# Antibody Fv mutations against Virulence activator alpha

The target was Virulence activator alpha from Micromonospora pisi, or possibly one domain of it.

Target sequence: MNSADPQRMAAVYRSLAEQAAATLTAFEEELDWMRAEGYDDTTHPKFGNYAVLRFGVESQRVMREWTSWLASRL

Starting Fv, numbered sequentially along each chain: VH: EVQLVESGGGLVQPGGSLRLSCAASGFIFSDYAIHWVRQAPGKGLEWVARILIIFGSPRYADSVKGRFTISADTSKNTAYLQMNSLRAEDTAVYYCAKSFIWGGMTPMDVWGQGTLVTVSS VL: DIQMTQSPSSLSASVGDRVTITCRASQDIYANGRNYLAWYQQKPGKAPKLLIYWADNLESGVPSRFSGSGSGTDFTLTISSLQPEDFATYYCQQYRSTPWTFGQGTKVEIK

Predicted complex (target, then binder):
């Protein structure tokens, strides 16, 4: 089923993990800014934007962790 | 084709208001930040504002904070710069530009052709 | 805020010359294995065009005579053999943190 060169695939997943880590750094900085602006209060008009960014942060953590794990096994 | 097209520039008196538009096509709008960069006649480039489209998350240069508002309408693939309390020093060509937000922030790879804003009595 | 200082402010060179432009950031712009430094070319009446990203990566479609180097705070744009179409103003720019900031520009004149 998977006939691709495992070492080339490991390099691809390592690169994706590095991209996720860089994205995560940027999104966490933006999340800190949103908290400082009060977006995390459920009565704030922009609370929905905060919720979407939180999902972005959580998804990038999962992406980084999963791609790192896979790269380490290949 | 990837394009950004600015519109809404013109002549306005000090203290007036103007809304610039940046119409985007040829790329997935929500994957990007839209930036406004201005250039006064004979001068260099000054970054003005950006919005992370997917998050609706704005940032501004100190020179425009409180007077300018950046926004986006994802249904129209368009970003806006609402400029209030305009001053003579806001006179410039205003460019919009895009940067990718995934894999770490990228610089501005595609720019519009610009729209001229003149603030004069 | 991170200030960007370019040198020289202008230069004159002949076709075929090697040209170097320097850019200094007031703070380290290295993070996540990358230098957050871009170079742009701007011709009169036109929008800026991205040449180099992450300090030393050539943007697609940009001629190979352009190259970037440097790390941390000190960066260089090199044009290995100046061509007539390279007559323009060049800007460095940091995108490590907002506000994003540009150098003052370097005007390259062909003489």

All structures and effects reported here come from a prediction model rather than from measurement, and real binding may differ.

## Step 1: VH I53V and VL A31L

Combining VH I53V with VL A31L was predicted to be tolerated, with no clear gain over the starting design. VH I53, in CDR-H2, had no stable contact with the target, and neither did the valine, which is one carbon smaller. In CDR-L1, VL A31 also lacked a stable contact, while the longer leucine just grazed target T25. So marginal a touch probably buried too little surface to matter. The starting design remained the parent.

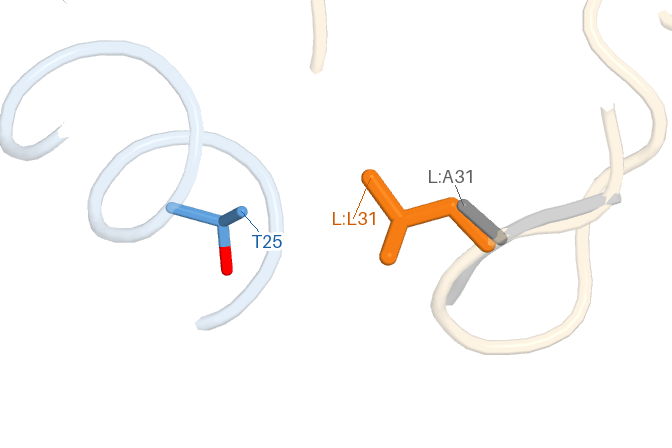
Close-up of VL A31L near target T25, with the old side chain in gray, the new one in orange and target residues in blue. These views use one predicted model apiece and draw its polar contacts as dashes; only those that persist from model to model count as bonds in the text.

## Step 2: VL A31L

On its own, VL A31L came out level with the parent in the prediction. The leucine brushed target T25 and E29, where alanine had made no lasting contact. Elsewhere, VH G104 lost its backbone hydrogen bond to target T23, and VL N32 no longer rested against target A22. These losses had not accompanied the same mutation in step 1, so they may reflect variation in the modelled pose more than an effect of leucine. The mutation was not kept.

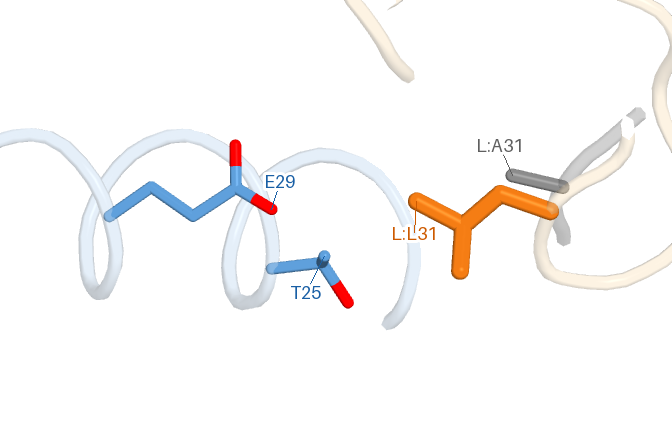
Close-up of VL A31L with target T25 and E29.

## Step 3: VH F55L/I101T

A large predicted loss followed VH F55L/I101T. In the parent, VH F55 of CDR-H2 lay against a hydrophobic patch formed by target F27, V52 and L53, and made a backbone hydrogen bond to target N49. VH I101 of CDR-H3 also leaned on target F27. The mutant could not be placed reliably on the target, so its contacts were unknown.

Leucine lacks the broad, flat face of phenylalanine, and threonine is smaller and more polar than isoleucine. The pair plausibly weakened the hydrophobic packing around target F27 from both loops at once, although the share of each mutation could not be determined. Both were discarded.

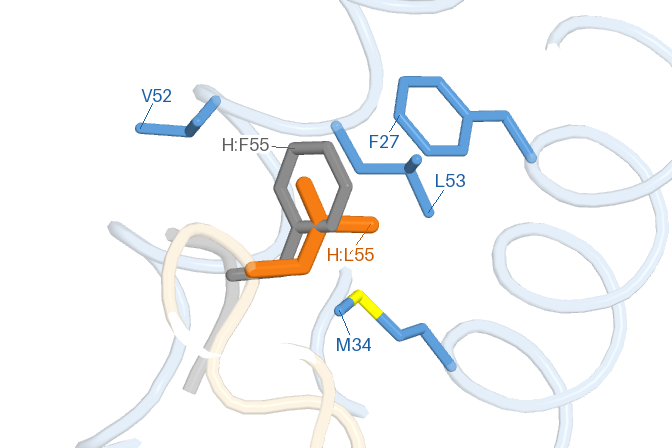
Close-up of VH F55L with target F27, M34, V52 and L53.

## Step 4: VH R59A/G104A

VH R59A/G104A was predicted to be severely damaging. VH R59, in CDR-H2, had served two purposes, forming a salt bridge with target E30 and lying against target W33. VH G104, in CDR-H3, had hydrogen-bonded to target T23 through its backbone. The model found no dependable binding arrangement for the mutant.

Alanine has neither the charge nor the reach of arginine. In place of glycine, it adds a methyl group and restricts the backbone, which could have disturbed the close approach of the loop to the target helix. Either mutation might have accounted for the result, and the parent was retained.

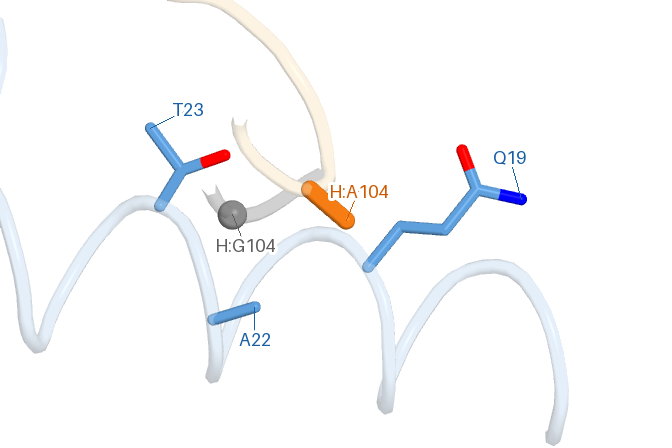
Close-up of VH G104A with target Q19, A22 and T23.

## Step 5: VL N32L

The prediction for VL N32L was essentially neutral. The asparagine in CDR-L1 had sat against target A22, and leucine preserved that contact while also reaching target T25. A nonpolar side chain is a reasonable partner for the methyl groups of alanine and threonine, but the extra contact brought no evident benefit. This position appeared to accept either a polar or a nonpolar residue of about this size. The mutation was not carried forward.

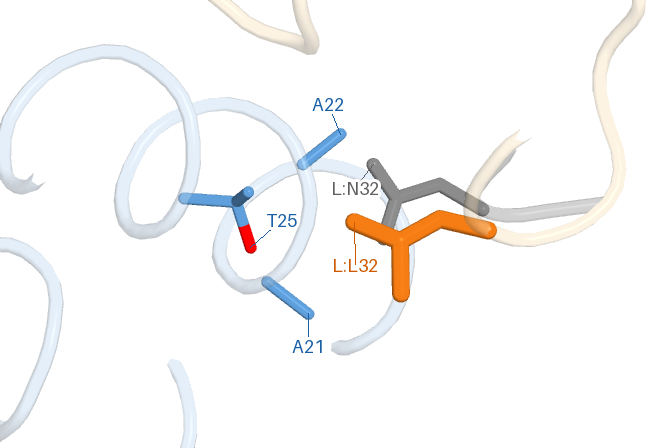
Close-up of VL N32L with target A21, A22 and T25.

## Step 6: VH F100Y/T106N

VH F100Y/T106N was predicted to improve binding. Both positions lie in CDR-H3, and neither made a consistent contact with the target before or after mutation, so direct contacts did not explain the gain. Tyrosine added a hydroxyl to the existing ring, and asparagine replaced a beta-branched side chain with an amide. Because the two positions flank the target-binding stretch from VH I101 to G104, an effect on loop shape was one possibility. The double mutant became the parent.

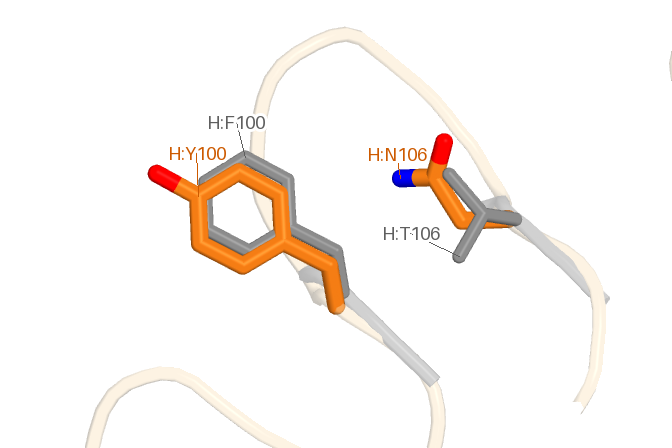
Close-up of VH F100Y/T106N, with no target residue near enough to be drawn.

## Step 7: VH F55H/S57L

With VH F55H/S57L, the design fell far behind the parent in the prediction. Before mutation, VH F55 had covered target F27, V52 and L53, while its CDR-H2 neighbor VH S57 had sat close against target E30 and hydrogen-bonded to it. No trustworthy model of the mutant complex emerged.

Histidine offers a smaller and more polar ring, which is a poorer chemical match for a hydrophobic patch. Leucine removes the serine hydroxyl and would put nonpolar bulk beside a carboxylate. Both were credible causes of the loss, but they were not tested separately. Neither was adopted.

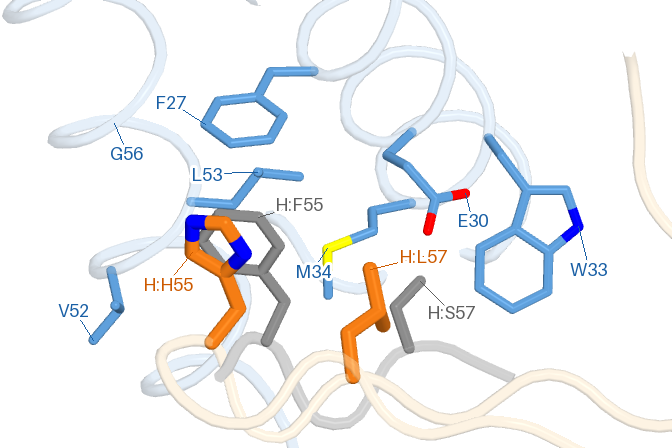
Close-up of VH F55H/S57L with target F27, E30, W33, M34, V52, L53 and G56.

## Step 8: VH R50S and VL R34N

Together, VH R50S and VL R34N were predicted to impair binding greatly. VH R50, in CDR-H2, had formed a salt bridge with target E30, whereas VL R34, in CDR-L1, had only skimmed target Q19 and A22. The position of the mutant on the target was too uncertain for contacts to be assigned.

Each mutation exchanged a long, positive side chain for a shorter, neutral one. The VH mutation was the likelier cause because serine cannot replace the salt bridge, though this remained an inference. As in steps 4 and 7, a large predicted loss accompanied the removal of a partner of target E30. The parent was unchanged.

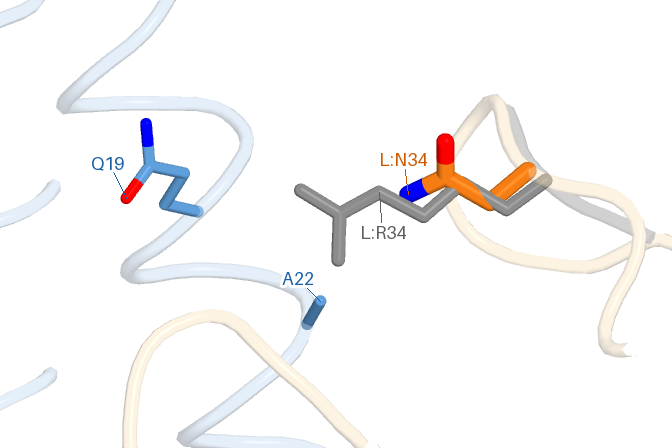
Close-up of VL R34N with target Q19 and A22.

## Step 9: VL S97Y

The single mutation VL S97Y was predicted to be advantageous. It replaced a small polar residue in CDR-L3 with a large aromatic one, yet neither side chain engaged the target in a stable way. The gain could be assigned to this mutation, but the contacts gave no reason for it. Tyrosine may have helped to support the surrounding loops. VL S97Y was added to the parent.

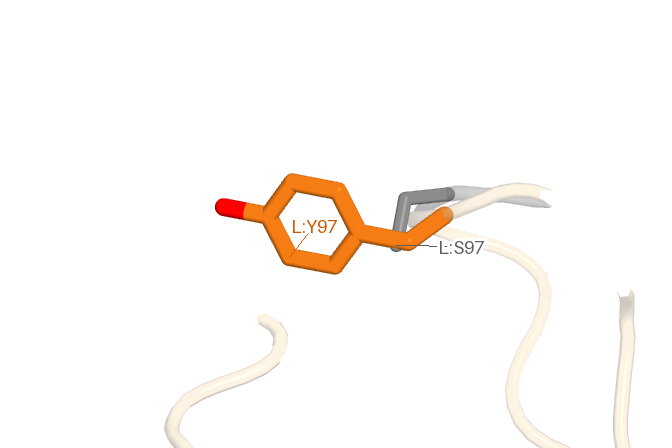
Close-up of VL S97Y, with no target residue near enough to be drawn.

## Step 10: VH Y100F/M108L

VH Y100F/M108L made no appreciable difference to predicted binding. Neither CDR-H3 position held a contact with the target in the parent or the mutant, and both mutations were conservative. Restoring phenylalanine at VH 100 without a penalty suggested that the tyrosine hydroxyl was not essential to the gain in step 6. Compensation by VH M108L could not be excluded, however, so VH T106N could not be given sole credit. The parent kept VH Y100 and M108.

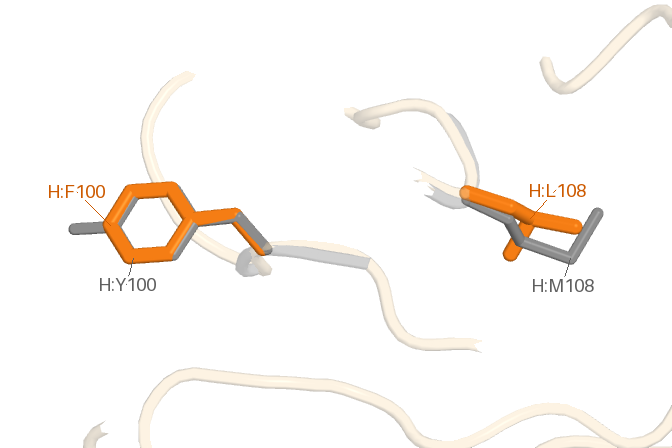
Close-up of VH Y100F/M108L, with no target residue near enough to be drawn.

## Step 11: VH F55Y

VH F55Y was predicted to be tolerated, without improving on the parent. Tyrosine reproduced the contacts of phenylalanine with target F27, V52 and L53, along with the backbone hydrogen bond to target N49. Its hydroxyl found no new partner.

Set beside steps 3 and 7, this result was consistent with the patch preferring a six-membered aromatic ring, although leucine and histidine had each been tested only with a second mutation. Phenylalanine stayed in the parent.

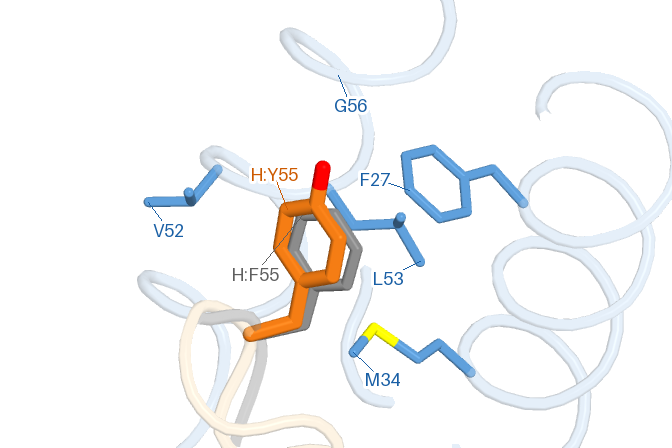
Close-up of VH F55Y with target F27, M34, V52, L53 and G56.

## Step 12: VH W102F and VL R34D

The pairing of VH W102F with VL R34D gave a predicted loss. In the parent, VH W102 of CDR-H3 spanned target T23, F27 and Q60. The smaller phenylalanine still met target T23 and F27 but no longer reached Q60, and the nearby backbone hydrogen bond from VH G104 to target T23 disappeared. Aspartate at VL 34 gave up the faint contacts of arginine with target Q19 and A22 and reversed the charge.

Reduced coverage by the smaller ring was a reasonable explanation, but the charge reversal may also have contributed. The decline was milder than in step 8, which had also removed VL R34, and this pointed further to VH R50S as the main problem there. Both mutations were dropped.

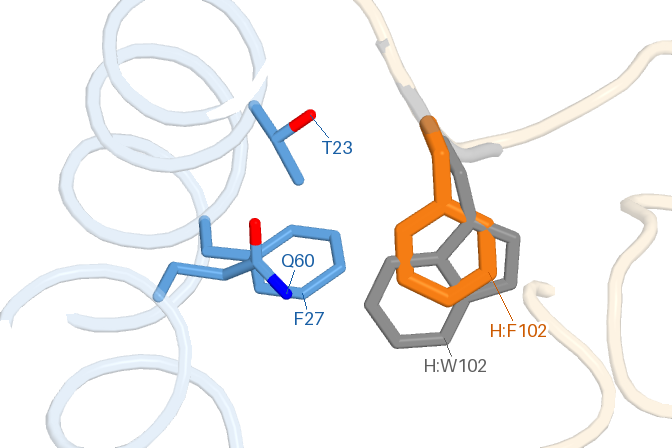
Close-up of VH W102F with target T23, F27 and Q60.

## Step 13: VL R96H

VL R96H was predicted to be damaging. In the parent, this CDR-L3 arginine formed a salt bridge with target E29, a contact not seen in the starting design. Histidine made no persistent contact with the target. It is shorter than arginine and mostly uncharged at neutral pH, so it probably could neither reach the glutamate nor complement its charge. With no second mutation involved, this was direct evidence that the model favored arginine here, and VL R96 was retained.

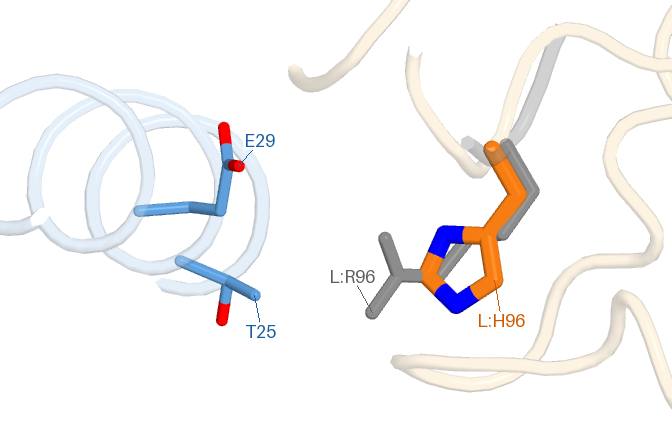
Close-up of VL R96H with target T25 and E29.

## Step 14: VH S30N and VL T98I

The design carrying VH S30N and VL T98I came out ahead in the prediction. The first mutation lengthened a polar side chain in CDR-H1, and the second made a beta-branched residue in CDR-L3 more hydrophobic. Neither position was in regular contact with the target in either design, which left the gain unexplained by contacts and the two contributions unresolved. Both mutations passed into the new parent.

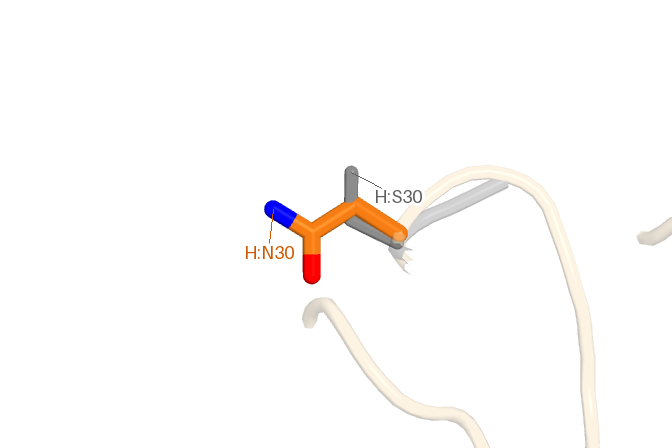
Close-up of VH S30N, with no target residue near enough to be drawn.

## Step 15: VL A31L/N32L

VL A31L/N32L produced neither a predicted gain nor a loss. By this stage, VL N32 was hydrogen-bonded to target T25 as well as touching target A22. Leucine at VL 32 gave up that bond and lay against target A21 and A22, while leucine at VL 31 settled onto target T25, where alanine had lacked a contact. The added nonpolar packing may have roughly offset the lost hydrogen bond. The parent was kept.

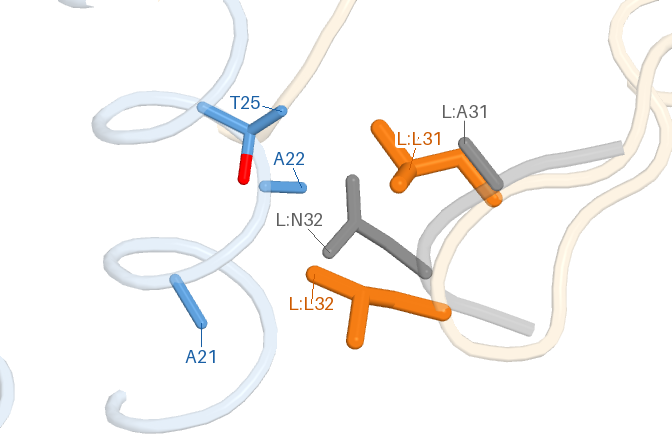
Close-up of VL A31L/N32L with target A21, A22 and T25.

## Step 16: VL Y30I/N32L

In the prediction, VL Y30I/N32L finished about even with the parent. Neither tyrosine nor isoleucine at VL 30 maintained a contact with the target. Leucine at VL 32 again touched target A21 and A22 and lost the hydrogen bond to target T25. This time there was no leucine at VL 31 to compensate, which suggested that the bond itself contributed little. The mutations were not retained.

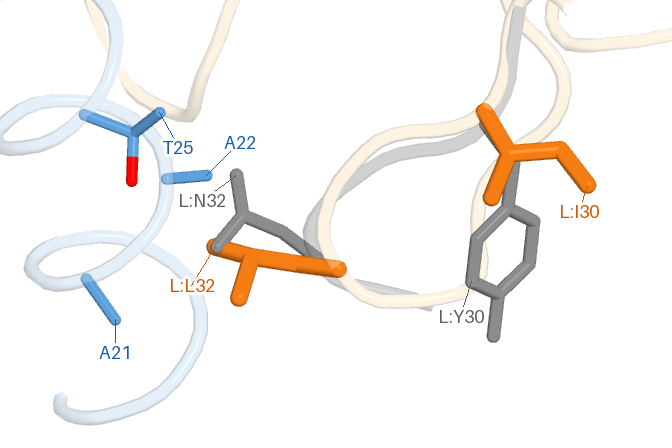
Close-up of VL Y30I/N32L with target A21, A22 and T25.

## Resulting design

The best design was the parent established in step 14, carrying VH S30N/F100Y/T106N and VL S97Y/T98I.

Its sequence: VH: EVQLVESGGGLVQPGGSLRLSCAASGFIFNDYAIHWVRQAPGKGLEWVARILIIFGSPRYADSVKGRFTISADTSKNTAYLQMNSLRAEDTAVYYCAKSYIWGGMNPMDVWGQGTLVTVSS VL: DIQMTQSPSSLSASVGDRVTITCRASQDIYANGRNYLAWYQQKPGKAPKLLIYWADNLESGVPSRFSGSGSGTDFTLTISSLQPEDFATYYCQQYRYIPWTFGQGTKVEIK

It showed a large predicted gain over the starting design, and its interface was modelled with confidence. None of the mutated residues made a stable contact with the target. The original contacts were preserved, and they were joined by VH W102 with target Q60, VH M105 with target A26, VL N32 with target T25 and VL R96 with target E29. The mutations may therefore have acted by repositioning existing side chains, although no new contact could be traced to a particular one.

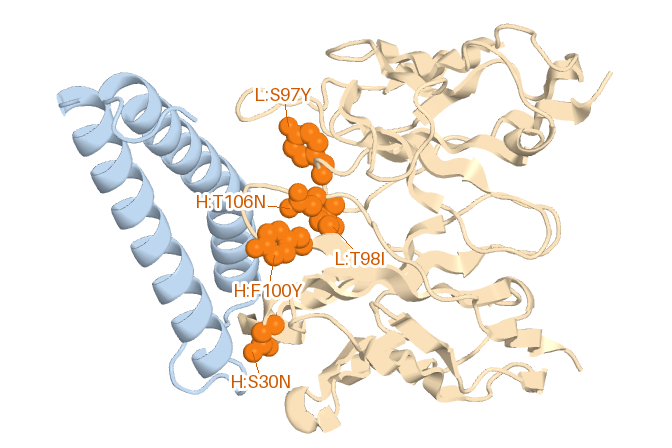
The whole complex, with the target in pale blue, the Fv in pale orange and the side chains that differ from the start as orange spheres.

## What the predictions favor for this target

The predictions favored a binder that served both the acidic and the hydrophobic parts of this helical surface. Target E30 was met by arginines at VH 50 and 59, a small hydrogen-bonding serine at VH 57 and packing from VH L52, while VH P58 and R59 covered target W33. Target E29 favored the long, positive side chain of VL R96. The patch at target F27, V52 and L53 suited phenylalanine or tyrosine at VH 55, supported by hydrophobic VH I101 and the large ring of VH W102. Glycines at VH 103 and 104 supplied backbone hydrogen bonds to target T23.

The predictions argued against removing the partners of either glutamate, using smaller or more polar residues around target F27, or enlarging VH G104, although of these only VL R96H was tested alone. Extra hydrophobic contact from VL 31 and 32 near target A21, A22 and T25 was tolerated but unrewarded. The favored route was to preserve the contacting residues and vary the loop positions around them, as with VH N30, Y100 and N106 and VL Y97 and I98.